The target was a nucleotidyltransferase domain-containing protein from Archaea.

Target sequence: MSRDKLHPPALEKFLHEVNKKYSERIDKVILFGSYARGDYTQESDIDLLVVWKGKLLEGWEDLENIAADILVEYGVVISLKIVSPEEYKAMIDLQMPFIQTLEREGVVFG

Starting nanobody, numbered sequentially along the chain: EVQLVESGGGVVQPGGSLRLSCVASRINYILLFVAWYRQTPGNQRDWLATINYGGSAVYADSVKGRFTVSRDNAKNTVYLQMNSLRPEDTALYYCRDLERFYWGQGTLVTVSS

Computed backbone of the complex, before any changes:
């Protein structure tokens, strides 16, 4: 019941639900953006990259449904980027600036 | 705000070739990292290839040797060259900007005799 912790509780709830339902299909979850840097505002989205071992469309539908429940319950938008392990490796191999940013400031869960 | 715009789709015979193009909807948005995907009816959207600004690319095993991603940075355009097309390549093809994760609207490729 701590309303002043809306953003951290929202993230914790999301991670709990994802781990409970889909742990076998998650390679990793990486928090990035303003929440990872610590400079978020009340209007900021929680930005997550999910490396998903299952089929991408199923991952989008399943994880977006959980994010929608979080929005209803907490009023917080979770913005998901969902990639396969092969895509994630491709981003690394091509030295994408986004990956370098994740390596510097990202918070890895799972 | 920004959308990617695919073009070049159409109907081709098996064994034929097509080149798809991907541009940004805003002229001042520089495409840096672009990925191509396709979606067949009733199936998920599958990753095909990703290209960086310098032109280096990586491919899914399913399309290596038949598809080539390239770019013309003077035109801020990314291409997907598809050769030796098969009926199972029939799909809606999307490009995606991996800097901001913008999608395109898709362009339809139909491979049939």
């Amino acid at each position: 019941m701590s309303r002043d912790k809306l953003h951290p509780p929202a993230l914790e709830k999301f991670l709990h639900e994802v781990n409970k339902k889909y742990s076998e299909r998650i390679d990793k979850v990486i928090l990035f953006g303003s929440y990872a840097r610590g400079d978020y505002t009340q209007e900021s989205d929680i930005d997550l990259l999910v490396v998903w071992k299952g089929k991408l469309l199923e991952g989008w539908e399943d994880l977006e449904n959980i994010a929608a429940d979080i929005l209803v319950e907490y009023g917080v938008v979770i913005s998901l980027k969902i990639v396969s392990p092969e895509e994630y490796k491709a981003m690394i191999d091509l030295q994408m600036p986004f990956i370098q940013t994740l390596e510097r400031e990202g918070v890895v869960f799972g | 705000e920004v959308q990617l715009v695919e073009s070049g789709g159409g109907v081709v015979q098996p064994g034929g070739s097509l080149r798809l193009s991907c541009v940004a909807s805003r002229i001042n948005y520089i495409l840096l990292f672009v990925a191509w995907y396709r979606q067949t009816p009733g199936n998920q959207r599958d990753w095909l290839a990703t290209i960086n600004y310098g032109g280096s690319a990586v491919y899914a095993d399913s399309v290596k040797g038949r598809f080539t991603v390239s770019r013309d940075n003077a035109k801020n355009t990314v291409y997907l060259q598809m050769n030796s097309l098969r009926p199972e390549d029939t799909a809606l093809y999307y490009c995606r900007d991996l800097e901001r994760f913008y999608w395109g609207q898709g362009t339809l490729v139909t491979v049939s005799s």

All structures were computed rather than measured, as was every verdict on whether a mutation strengthened, weakened or preserved binding.

With E99→L, the binder was predicted to bind less avidly than the starting design, which served as the first reference. E99, in CDR3, had made no steady contact with the target. The variant could not be placed with confidence, so the contacts offered no explanation.

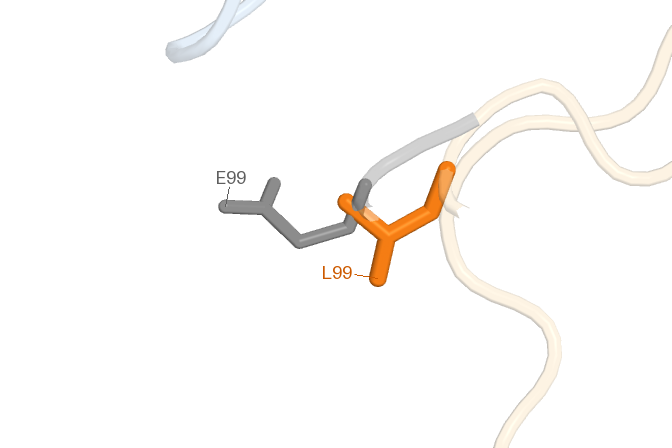
E99→L, with no target residue near enough to draw; in the close-ups, old side chains are gray, new ones orange and target residues blue. Throughout, dashed lines are the polar contacts of just the one model drawn; some don't hold up in repeat predictions, and the text doesn't count them.

Swapping in F33→Q was expected to leave an about equally good binder. The CDR1 phenylalanine had rested against target M96 and P97, while the glutamine's position was uncertain. That a polar amide could replace the ring suggested that this hydrophobic contact contributed little at that stage.

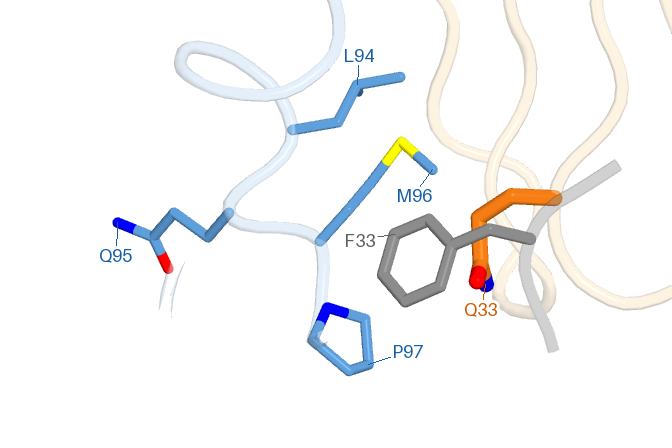
F33→Q beside target L94, Q95, M96 and P97.

For the T50→S variant, predicted binding was on par with the reference's. T50, in CDR2, had leaned on target L94. Serine keeps the hydroxyl and drops a methyl group, which was apparently dispensable, although no reliable model of the complex emerged.

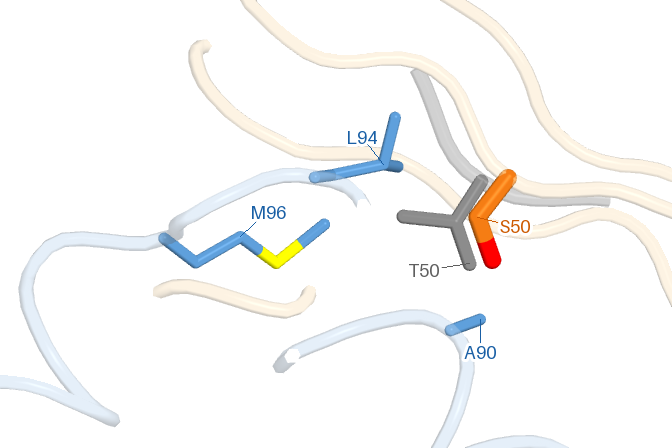
T50→S with target A90, L94 and M96.

Next came V58→T + L98→Y + R100→W, and predicted binding deteriorated. In CDR2, V58 had covered target A90 and L94; in CDR3, L98 had touched target M96 and R100 had no stable partner. The variant put a hydroxyl at a nonpolar contact and two bulky rings in CDR3, but its placement was unresolved and no single mutation could be blamed.

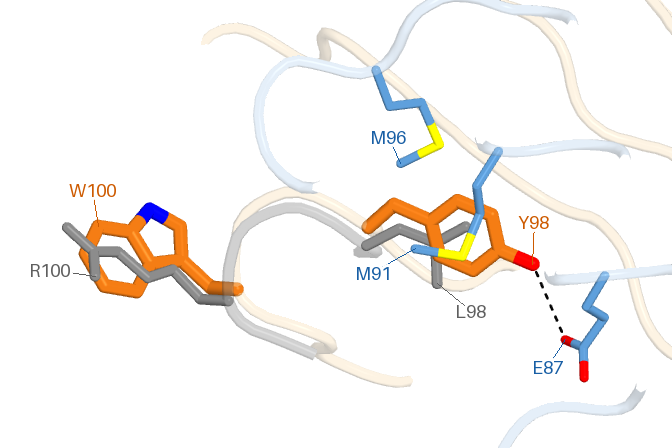
L98→Y and R100→W with target E87, M91 and M96.

With I51→L, the binder was predicted to bind much as before. This CDR2 residue had only grazed target L94. The new arrangement was uncertain, but exchanging isomers at the rim of the interface plausibly changed little.

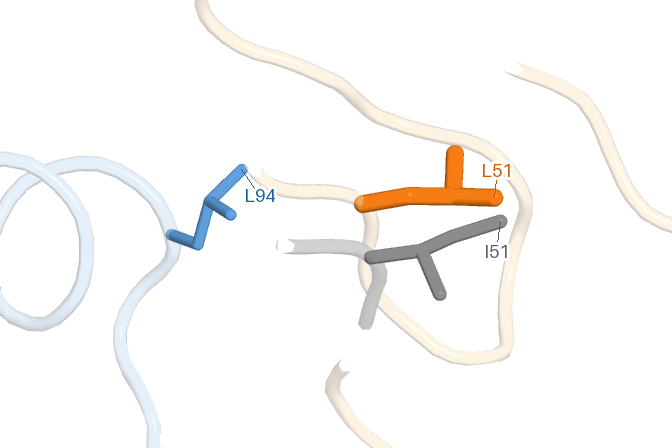
I51→L near target L94.

Swapping in E99→N gave a weaker binder in the prediction. Again there was neither a steady old contact nor a trustworthy new model. Both neutral replacements had fallen short, so the glutamate may have helped this version of CDR3 indirectly, through its charge or the loop's shape.

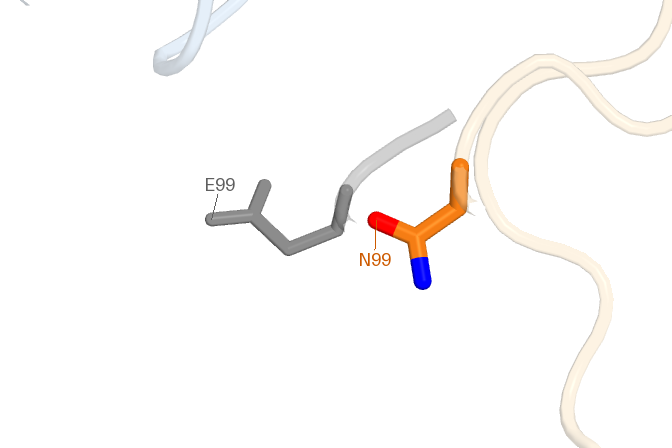
E99→N, with no target residue within drawing range.

For the F101→Q variant, binding was expected to be stronger than the reference's. The CDR3 phenylalanine had simply lain against target K81. Glutamine kept that contact and added hydrogen bonds to the backbone of target L80 and I82. These residues belong to a strand, whose exposed backbone groups can pair with an amide but not with a phenyl ring, and this probably explained the gain. The binder's E99 also formed a backbone hydrogen bond to target K81, and T50 replaced W47 against target A90. This variant became the reference.

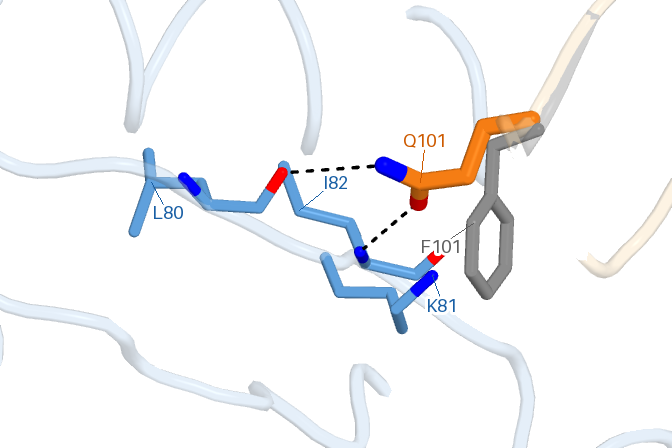
F101→Q with target L80, K81 and I82, the old binder superimposed on the new pose.

With T50→D + A57→M + L98→V, computed binding deteriorated sharply. T50 had sat against target A90 and L94, its CDR2 neighbor A57 had brushed target L94, and L98 had by then settled on target E87. A carboxylate on a nonpolar helix face could be costly, as could a β-branched residue in CDR3, but three changes and no dependable model left the cause open.

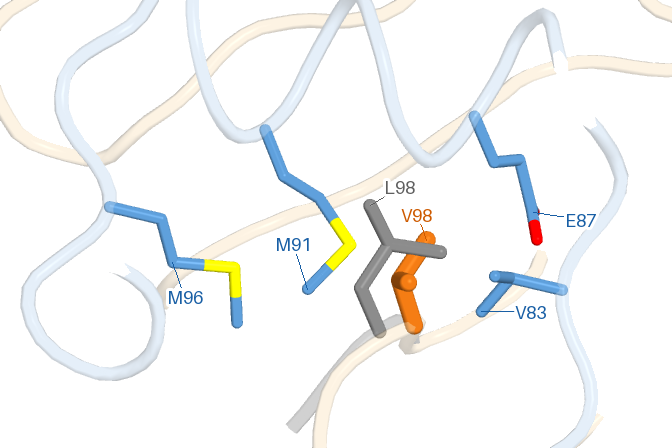
L98→V with target V83, E87, M91 and M96, the variant overlaid on the earlier design's pose.

With A35→P + S56→E + R96→E, the binder was predicted to bind about as avidly as the reference. In CDR3, R96 had lain against target E87, formed a salt bridge with it and hydrogen-bonded to the backbone of target I82; glutamate kept none of this. In CDR2, E56 packed against target L94, which serine had hardly reached, while position 35 in CDR1 remained at the fringe of target E87.

The binder also shifted. Its N43 met target L57 and its W47 met target E87 and A90, while its Y37, R45 and T50 left target L56, L57 and A90, respectively. The new contacts may have offset the lost ones. The reference was retained.

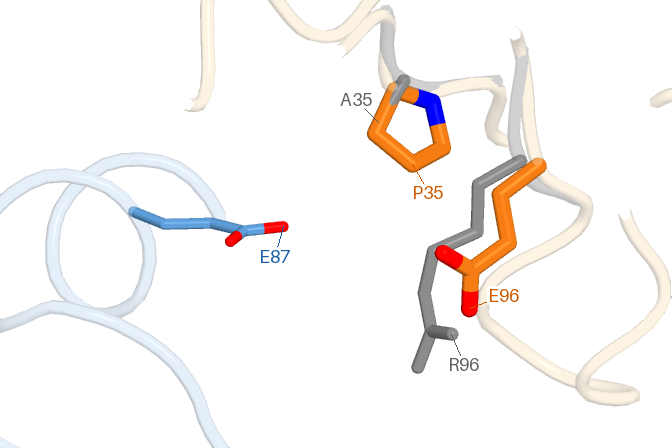
R96→E and A35→P near target E87, the old binder superimposed on the new pose.

Swapping in I51→K was predicted to leave a weaker binder. Like isoleucine, lysine only skimmed target L94, so the contacts did not account for the loss. Since leucine had been tolerated, position 51 may have needed a hydrophobic side chain to support the nanobody's own fold.

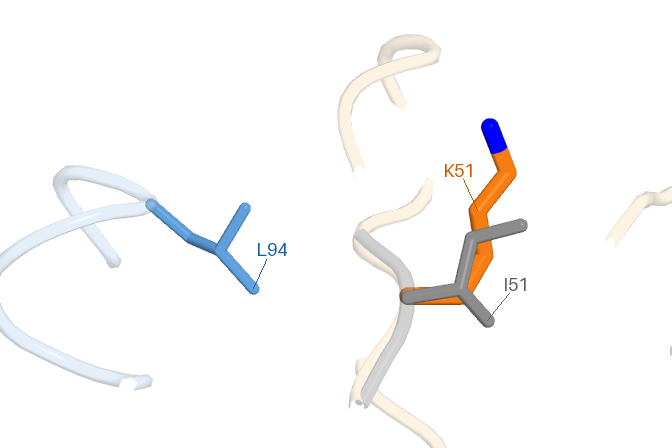
I51→K near target L94.

For the A35→G + N52→F + L98→Y variant, expected binding was far weaker than the reference's. A35 had been marginally in touch with target E87, as had N52 of CDR2 with target L94, while L98 had pressed on target E87. No convincing complex was obtained. Tyrosine at 98 had now appeared in two unfavorable variants, hinting at crowding, but it was never tested alone.

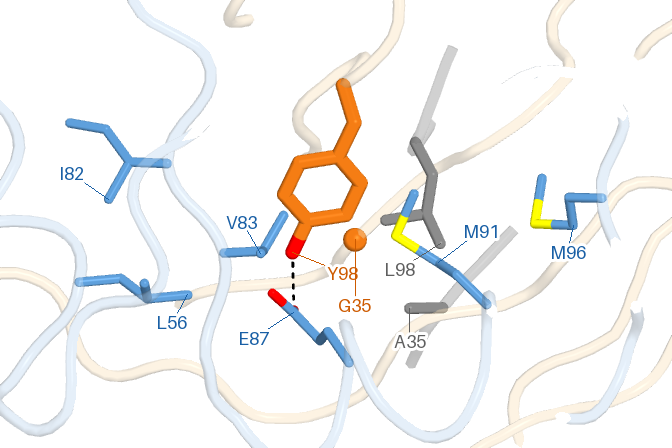
L98→Y and A35→G with target L56, I82, V83, E87, M91 and M96.

Next was L98→P, and predicted binding improved greatly. Proline lay against target E87, as leucine had. Elsewhere, the binder's F33 reached target L94 and W47 took back target A90 from T50, while Q101 lost its hydrogen bond to target L80. These exchanges hardly explained so large a gain. Proline restricts backbone rotation, so it may have held CDR3 in a shape suited to the target. This variant became the reference.

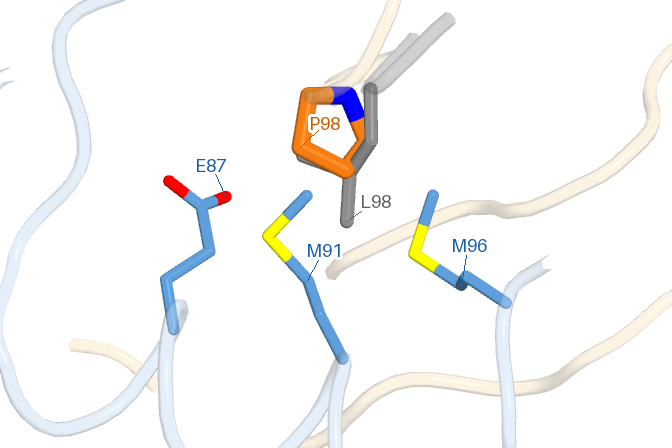
L98→P with target E87, M91 and M96.

With R100→G, the binder was predicted to bind far less avidly. The arginine had no steady target contact, and glycine actually gained a backbone hydrogen bond to target K81. However, the binder moved: R96 lost its packing on target E87 and its bond to the target I82 backbone, and F33 left target L94. The binder's W47 met target E87, and its D61 formed a backbone hydrogen bond to target E86, bringing two negative charges together. Glycine's flexibility may have unsettled the loop, a reminder that a residue can matter without touching the target.

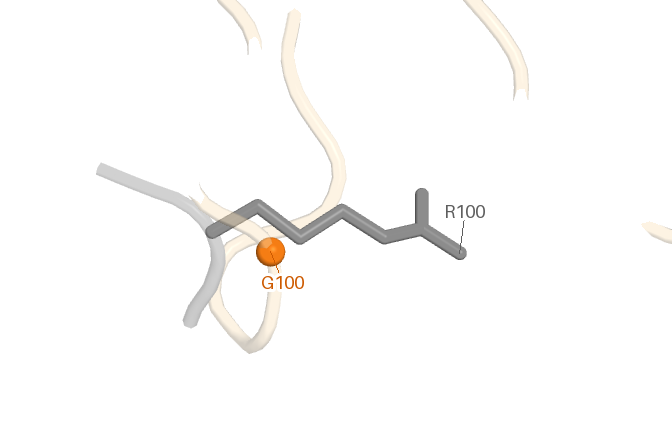
R100→G, with no target residue close enough to show.

Swapping in A57→W + V58→L + R96→K left a much weaker binder by prediction. A57 had been at the edge of target L94, V58 had covered target A90 and L94, and R96 had linked target E87 and I82. Lysine keeps the charge but lacks arginine's branched array of hydrogen-bond donors, and the larger CDR2 residues may have crowded the helix. Without a reliable structure or single mutants, these possibilities could not be separated.

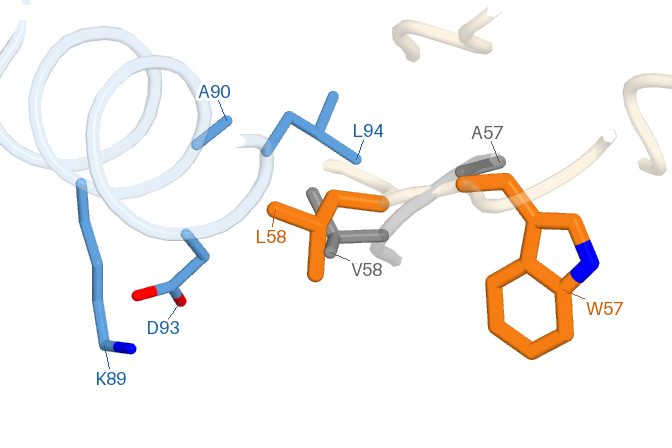
V58→L and A57→W with target K89, A90, D93 and L94.

For the Q101→L variant, expected binding fell far below the reference's. Glutamine had nestled against target K81 and I82 and hydrogen-bonded to the latter's backbone. Leucine, unable to make that side-chain bond, lay against target W60 instead. The binder shifted with the same gains and losses elsewhere as for R100→G, including the approach of its D61 to target E86. Glutamine had now outperformed both phenylalanine and leucine, pointing to the amide as the useful feature.

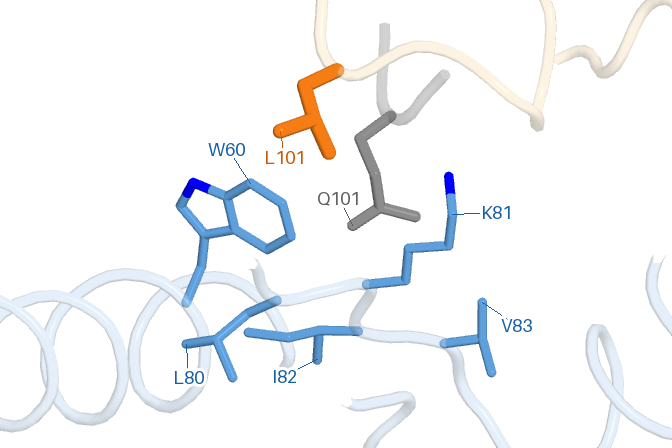
Q101→L with target W60, L80, K81, I82 and V83.

Then came R96→P, and computed binding deteriorated steeply. Proline retained none of arginine's interactions with target E87 and I82. The binder moved, with P98 leaving target E87, and E99 and Q101 losing their respective hydrogen bond and packing with target K81. Once more, the binder's W47 met target E87 and its D61 approached target E86. Because an earlier variant containing R96→E had held level, the lost salt bridge was probably not the whole explanation; proline may also have distorted the base of CDR3.

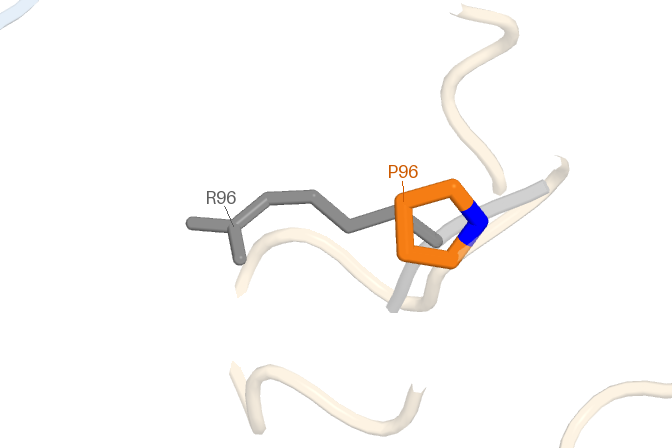
R96→P, the old binder superimposed on the new pose, with no target residue near enough to draw.

With V58→I, the binder was predicted to bind less avidly. Valine had spanned target A90 and L94, whereas isoleucine touched target D93 and L94. Trading a nonpolar partner for an acidic one suggested a poorer fit. Together with the earlier combinations containing threonine or leucine, this was consistent with a preference for a small, nonpolar side chain.

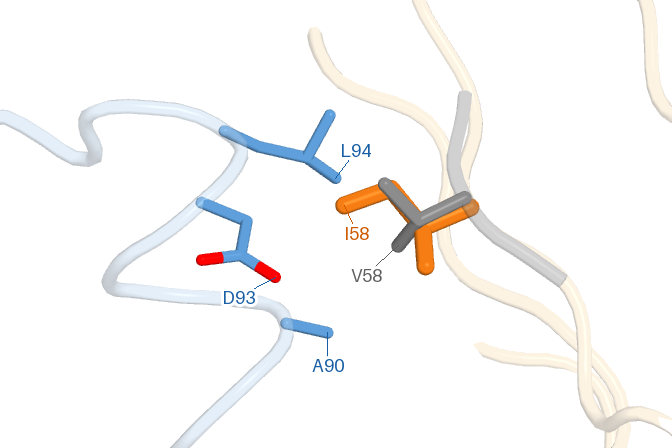
V58→I with target A90, D93 and L94.

Swapping in S56→D was expected to leave a comparable binder. Both residues made only glancing contact with target L94, so the added charge probably stayed in solvent. The reference was unchanged.

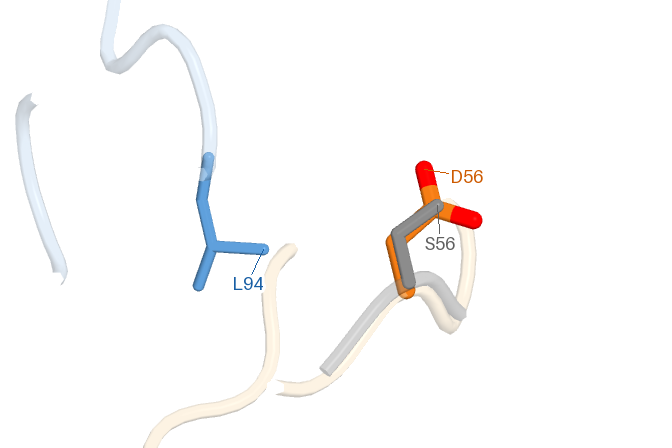
S56→D near target L94.

For the L32→E + N52→G + E99→L variant, predicted binding was stronger than the reference's. Position 32, in CDR1, had no steady target contact before or after. N52 had by then been hydrogen-bonded to the backbone of target L94, which glycine merely brushed. L99 preserved the backbone hydrogen bond to target K81 and extended its packing from target M96 alone to M91, M96 and F98, a hydrophobic cluster well suited to leucine. The binder's F33 gained target A90 and M91, and T50 moved from target L94 to A90, which W47 released.

The leucine's packing was a plausible source of the gain, but the three mutations were not separated. E99→L alone had been unfavorable in the starting design, so any benefit presumably depended on P98, Q101 or the accompanying mutations. This variant became the reference.

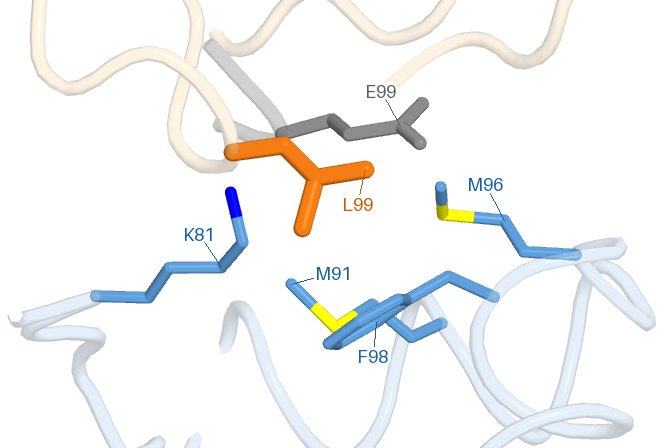
E99→L with target K81, M91, M96 and F98.

The best design overall thus carried L32→E + N52→G + L98→P + E99→L + F101→Q. It had a confidently modelled interface and was predicted to bind far more strongly than the starting nanobody.

Final sequence: EVQLVESGGGVVQPGGSLRLSCVASRINYILEFVAWYRQTPGNQRDWLATIGYGGSAVYADSVKGRFTVSRDNAKNTVYLQMNSLRPEDTALYYCRDPLRQYWGQGTLVTVSS

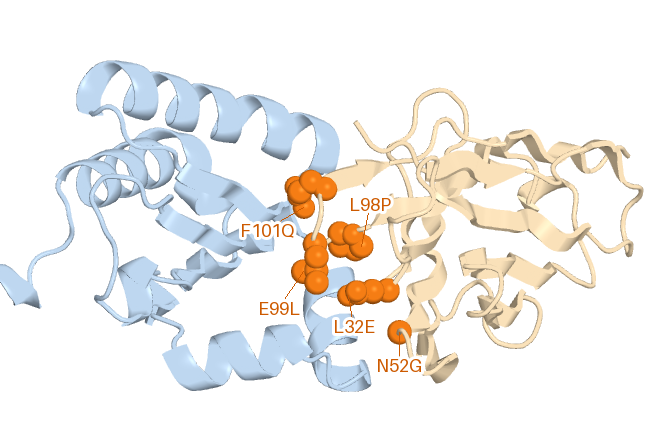
The final complex, with the target pale blue, the binder pale orange and side chains that differ from the start as orange spheres.

Against this target, the predictions favored a binder anchored by CDR3. The clearest preferences were an amide at 101, hydrogen-bonding to the target strand at I82, and proline at 98, against target E87. Arginine at 96 linked target E87 and I82, and leucine at 99, in the final context, lay on target M91, M96 and F98. The binder's F33, T50 and compact V58 covered the nonpolar surface around target A90, although the first two had tolerated substitution early on. In the framework, Y37 hydrogen-bonded to target S84 and E87, W47 met target E86, Q44 met target K55, and W103 rested on target L56 and L57, though none of these was varied.

Among binder positions, the predictions disfavored proline at 96, glycine at 100, hydrophobic replacements at 101, lysine at 51 and added bulk at 58, and cast doubt on tyrosine at 98. Overall, they favored polar groups facing the target's strand backbone and E87, nonpolar groups facing its hydrophobic patch, and a CDR3 able to hold both in place.